Student: An exposed phenylalanine stands out on one helix of our target, a polymerase beta nucleotidyltransferase domain-containing protein from the TACK group. We start with a 74-residue minibinder.

Target: MSEERYRYYTMSEEERKKVLDRLREILAKHGVELAIVFGSFTYAEEFRDIDIAVYSKKMTFQDLLRLGVDLELELGLPVDVAPLDQLPPRFRLNVLLRGIVLLEKPGLYECLYMQTQDELMQAETSTKRQRLTDTLRV

Starting binder: PSEEFRERAREIIEPLYEILRETLQAIQERIDAGADPSDPVLQALYLEKYLIKKAIYALGQEIGEPDEVWEAMQ

Tutor: That is target F91, which meets binder Y57 and W70. All structures and outcomes here come from computed predictions, not measured affinities. Each variant alters the binder and is compared with the best design so far, the reference.

Student: Up, down or flat: what does Q74→E do to binding?

Tutor: Flat, by prediction, so the reference stays. This terminal residue loses its hydrogen bonds to target S40 and brings negative charge near target D51. Its backbone still bonds to target R48, which may explain the tolerance.

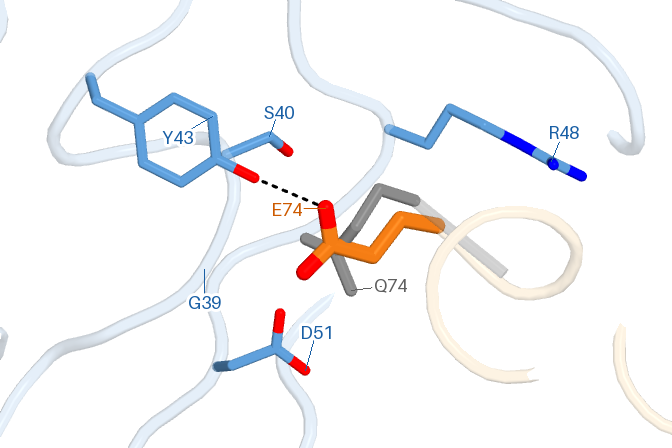
Q74→E near target S40, R48 and D51, with the old side chain gray, the new one orange and target residues blue. The close-ups each come from a single predicted structure, whose polar contacts are dashed; the text counts only contacts that most of the models share.

Student: Does L42→A make the binder less effective?

Tutor: Yes, it is predicted to be less effective. L42, in helix 2, rests against target V69, and with alanine no reliable binding pose emerges. A methyl group probably cannot fill that space.

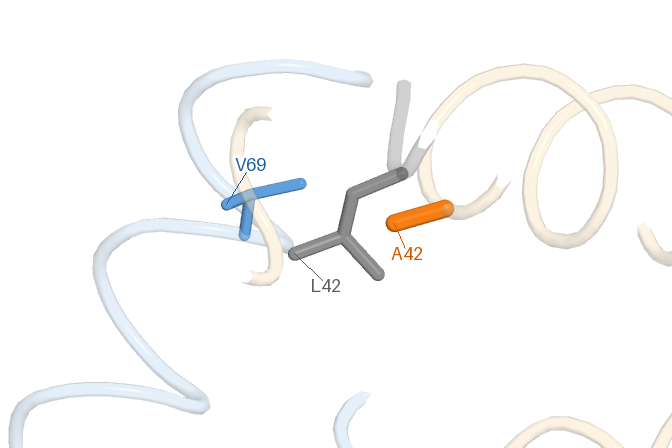
L42→A beside target V69.

Student: Does K53→N gain or lose affinity?

Tutor: It loses predicted affinity. From helix 2, K53 forms salt bridges with target D49, D51 and D80. Short, neutral asparagine presumably cannot satisfy that acidic cluster, and the pose becomes uncertain.

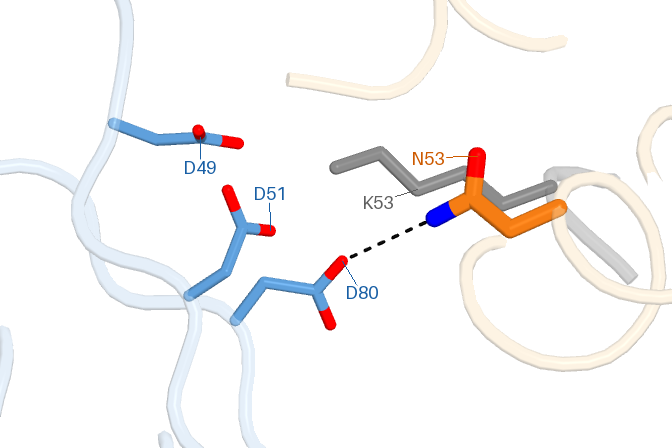
K53→N with target D49, D51 and D80.

Student: How would you describe the impact of I31→N?

Tutor: Most likely negative for binding. I31, in helix 1, lies against target E72 and L73, while the variant has no dependable pose. A polar amide probably suits that nonpolar contact poorly.

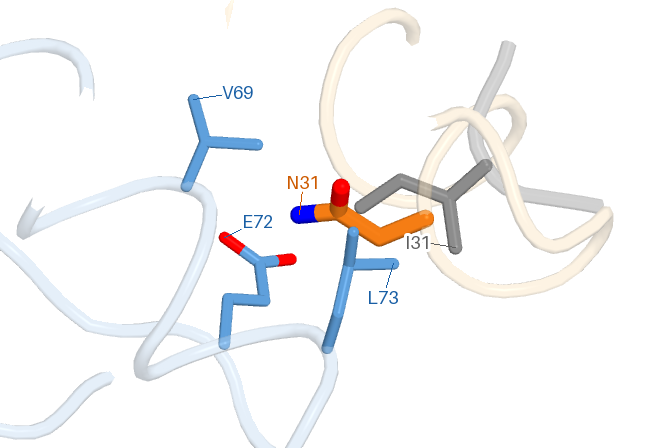
I31→N laid onto the earlier design's pose, near target V69, E72 and L73.

Student: Does Q61→E outperform the reference?

Tutor: Yes, in predicted binding, and it becomes the reference. In helix 2, glutamine grazes target P88 and R90, and glutamate only P88. A negative charge near R90 might help, but the contacts don't explain the gain.

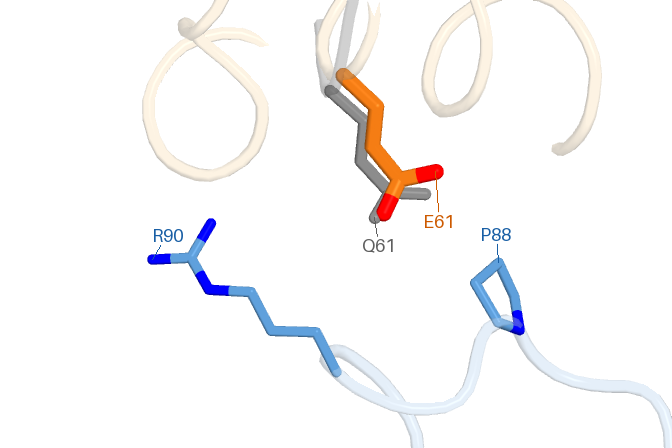
Q61→E near target P88 and R90.

Student: How would W70→E change engagement with the target?

Tutor: It greatly weakens predicted engagement. W70, in helix 3, sits against target F38 and F91. Glutamate puts a charge where a broad ring meets two aromatic partners, which probably explains why no convincing pose remains.

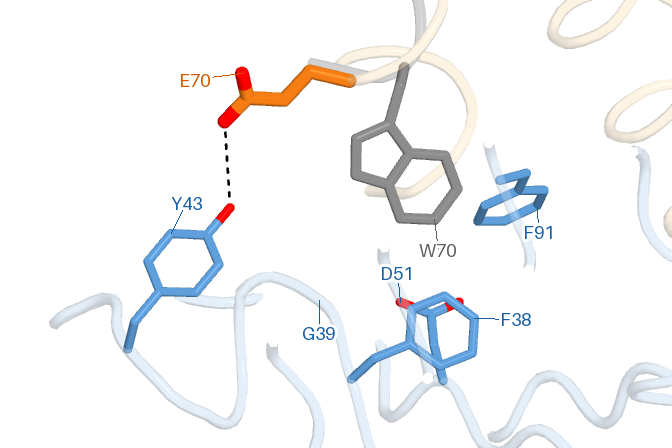
W70→E among target F38, D51 and F91.

Student: Up, down or flat for Y46→A?

Tutor: Far up in predicted binding, making it the new reference. The helix 2 tyrosine lies on target G68, V69 and E72, hydrogen bonding to E72 and the G68 backbone. Alanine only brushes target L65 and V69.

Elsewhere, binder R21 reaches target R48 and binder E22 reaches target Y6, while I31 and P37 give up some packing. Perhaps the bulky ring keeps the binder from seating well, despite its own contacts.

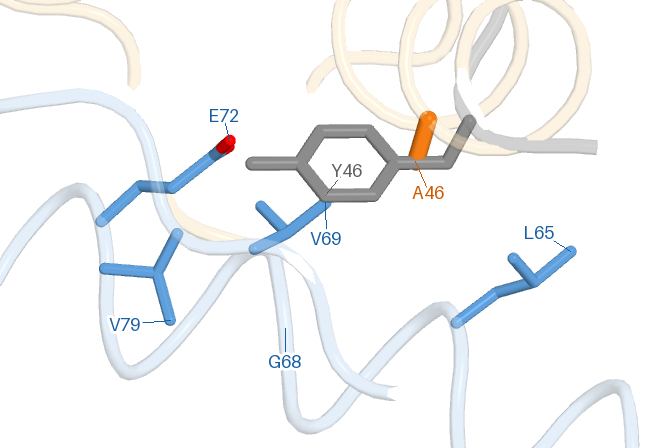
Y46→A near target L65, G68, V69 and E72.

Student: Does Q28→E make the binder less effective?

Tutor: Yes, far less in the model. Q28, in helix 1, nestles against target R7 and Y9, hydrogen bonding to Y9 and the backbone of G76. Glutamate holds no steady contact. A charge may be costly in this spot, near a backbone carbonyl.

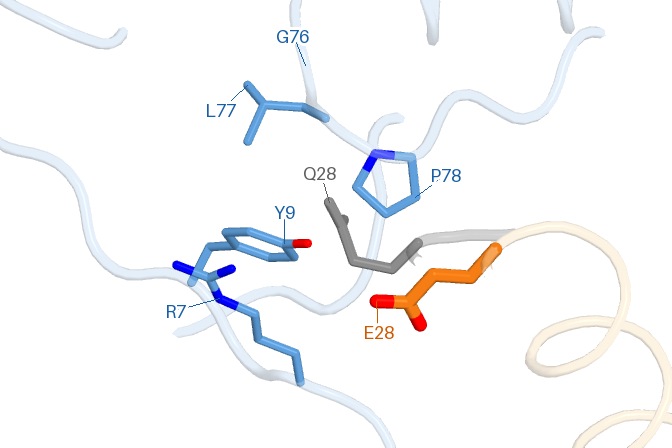
Q28→E near target R7, Y9 and G76.

Student: Does L24→K gain or lose affinity?

Tutor: It loses a great deal of predicted affinity. L24, in helix 1, fits against target R48, D49 and P78, whereas lysine leaves the pose unresolved. This spot seems to prefer a branched hydrocarbon despite its charged neighbours.

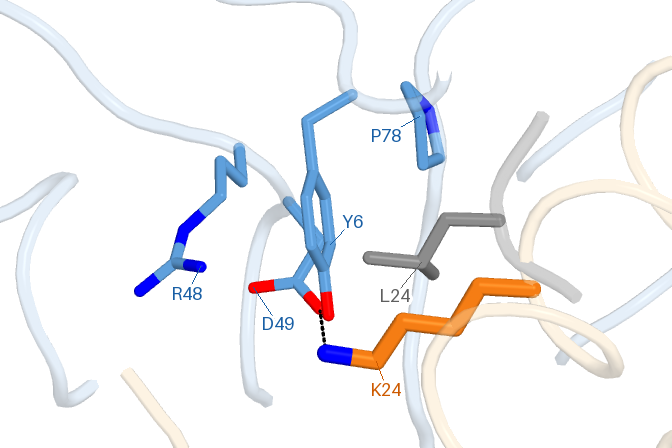
L24→K among target R48, D49 and P78.

Student: What is the joint impact of P37→R, Q43→I and Y57→I?

Tutor: Most likely positive for binding, and all three carry forward. Loop residue 37 trades packing on target L73 for a salt bridge with target D70. It also packs and forms a backbone hydrogen bond with target R66, despite their like charges.

In helix 2, I43 settles onto target R66 and V69, which glutamine only skims, and I57 keeps tyrosine's contacts with target P88 and F91. Binder E61 gains a hydrogen bond to the F91 backbone. No single substitution can take the credit.

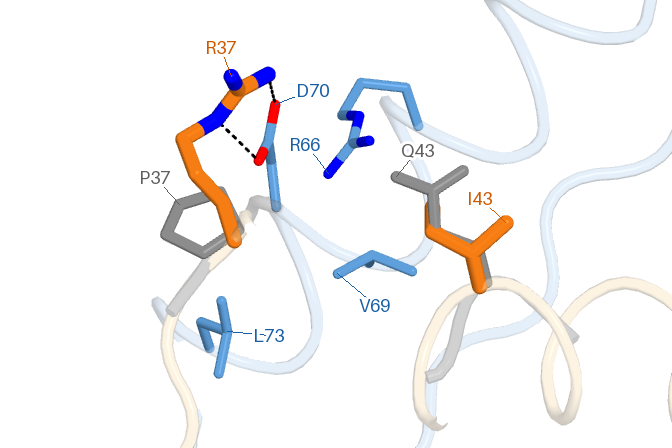
P37→R and Q43→I with target R66, V69, D70 and L73.

Student: Do Q28→E, S38→D and K54→M together outperform the reference?

Tutor: No, predicted binding is far poorer. E28 swaps glutamine's contacts for a salt bridge with target R7. Loop residue 38 goes from grazing target R66 to pairing with it, and helix 2 residue 54 from grazing target Q86 to packing on L87.

However, binder E18 loses its bonds to target R5 and Y6. Q28→E is the likeliest cause, given its effect alone, though the others may contribute.

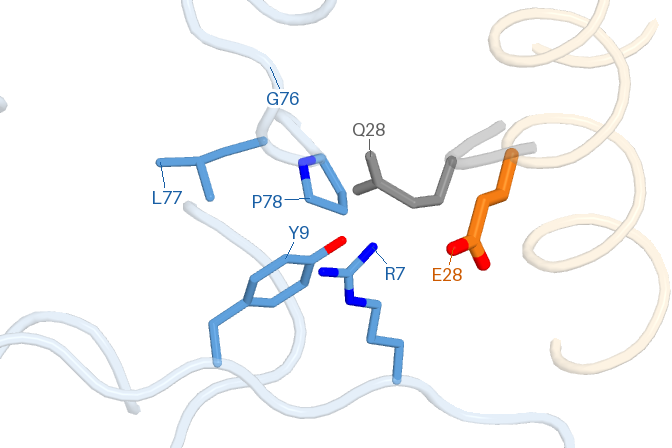
Q28→E with target R7, Y9 and G76.

Student: How would Q28→L change engagement?

Tutor: Predicted engagement is unchanged, and Q28 stays. Leucine gives up the hydrogen bonds but packs against target R7, Y9, L77 and P78. Those bonds therefore look replaceable, and glutamate's charge looks like its real liability.

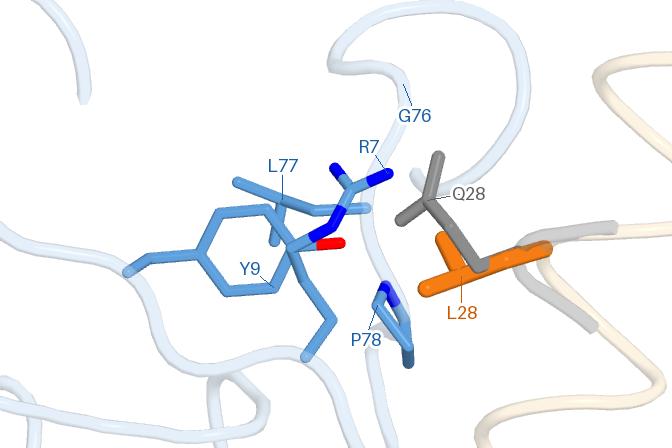
Q28→L among target R7, Y9, L77 and P78.

Student: Up, down or flat for Y50→H?

Tutor: Predicted binding is flat, so Y50 remains. In helix 2, tyrosine covers target F61, A82 and P83, and histidine keeps the first two. A smaller ring apparently suffices.

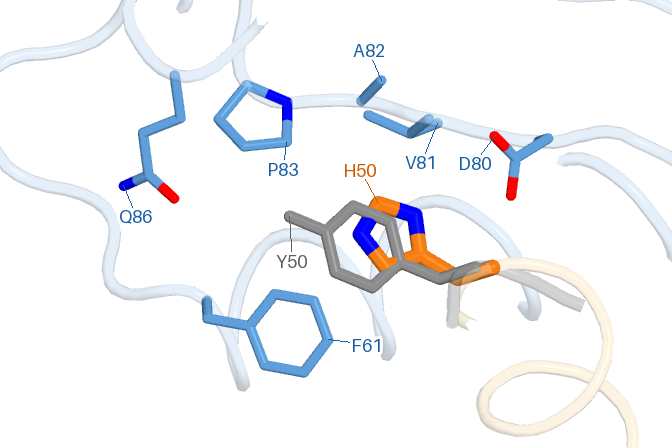
Y50→H near target F61, A82 and P83.

Student: Do L47→V, Y50→L and Q74→L make the binder less effective?

Tutor: Yes, far less by prediction. In helix 2, residue 47 loses target F61 but keeps L65, while L50 touches both and leaves target A82 and P83. L74 exchanges its bonds to target S40 and R48 for packing on F38. Binder I43 loses its packing too. Reshaping the contacts around F61 may be costly, but these effects cannot be separated.

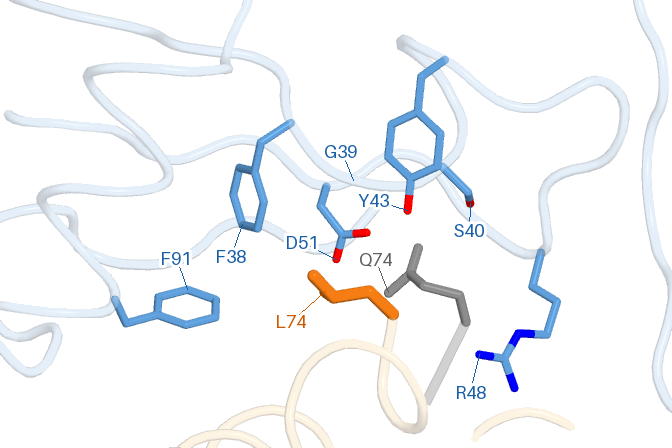
Q74→L near target F38, S40 and R48.

Student: Does L24→K gain or lose affinity against the present reference?

Tutor: It loses predicted affinity. This time lysine finds salt bridges with target D49 and D80, but leucine's packing on R48, D49 and P78 disappears. Binder E18, E22 and I27 also lose contacts. The ion pairs apparently don't repay the lost fit along helix 1.

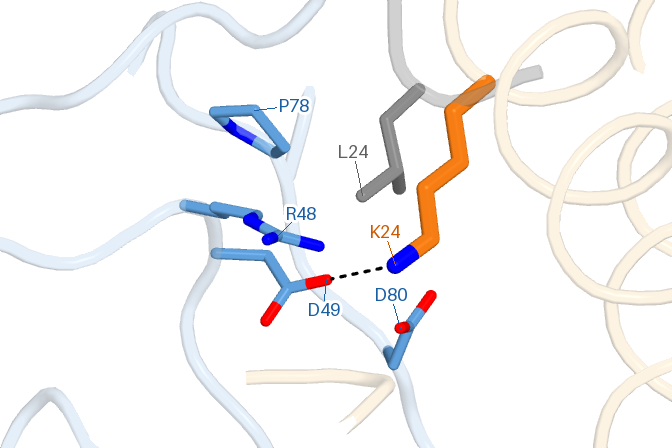
L24→K with target R48, D49, P78 and D80.

Student: How would you describe the impact of E18→D, A58→P and E61→R?

Tutor: Most likely very negative for binding, with no trustworthy pose. E18, in helix 1, bonds to target R5 and Y6, which aspartate may struggle to reach. A58 has no steady target contact, but proline could distort helix 2. E61 lies against target P88 and R90 and bonds to the F91 backbone, and arginine might repel R90. Any of them could be responsible.

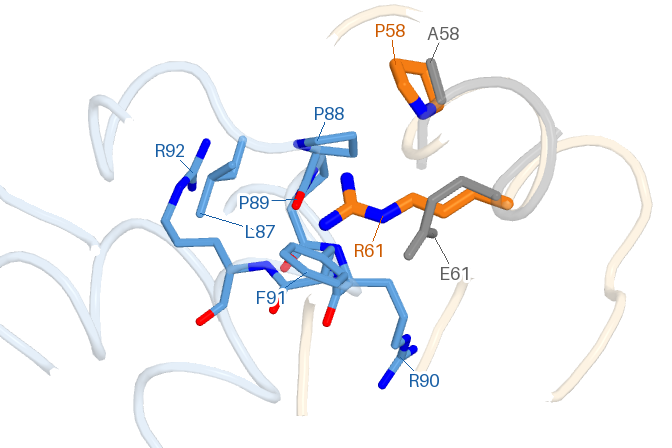
E61→R and A58→P laid onto the earlier design's pose, near target P88, R90 and F91.

Student: Does D36→E outperform the reference?

Tutor: No, they are predicted to bind alike, so D36 stays. Either acid only brushes target L73 from this loop, so the extra length probably matters little.

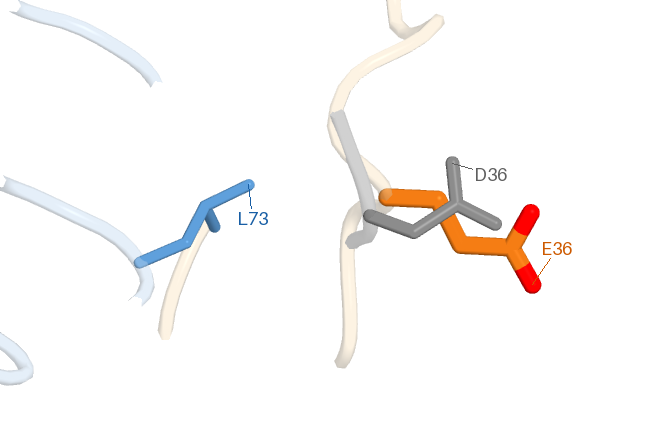
D36→E near target L73.

Student: Which design is best overall?

Tutor: The one carrying Q61→E, Y46→A, P37→R, Q43→I and Y57→I. Its modelled interface is confident, and its predicted binding is far better than the start's.

Final binder: PSEEFRERAREIIEPLYEILRETLQAIQERIDAGADRSDPVLIALALEKYLIKKAIIALGEEIGEPDEVWEAMQ

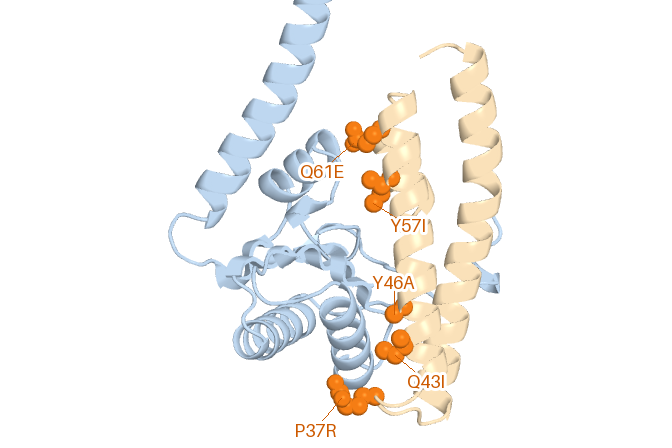
The final complex, with the target pale blue, the binder pale orange and side chains that differ from the start as orange spheres.

Student: So what does this target want from a binder?

Tutor: The predictions favor nonpolar side chains at binder positions 24, 31 and 42, facing target P78, E72 and V69 respectively. They favor tryptophan at 70 against target F38 and F91, and lysine at 53 for the target's aspartate cluster. Position 46 does much better with alanine than tyrosine, 61 prefers glutamate to glutamine, and R37, I43 and I57 help as a set. Position 28 accepts glutamine or leucine, and 50 accepts tyrosine or histidine.

They argue against shrinking L42, making I31 polar, neutralizing K53, or placing lysine at 24 or glutamate at 28 or 70. At 24 and 28, a close, uncharged fit appears to be worth more than a new salt bridge.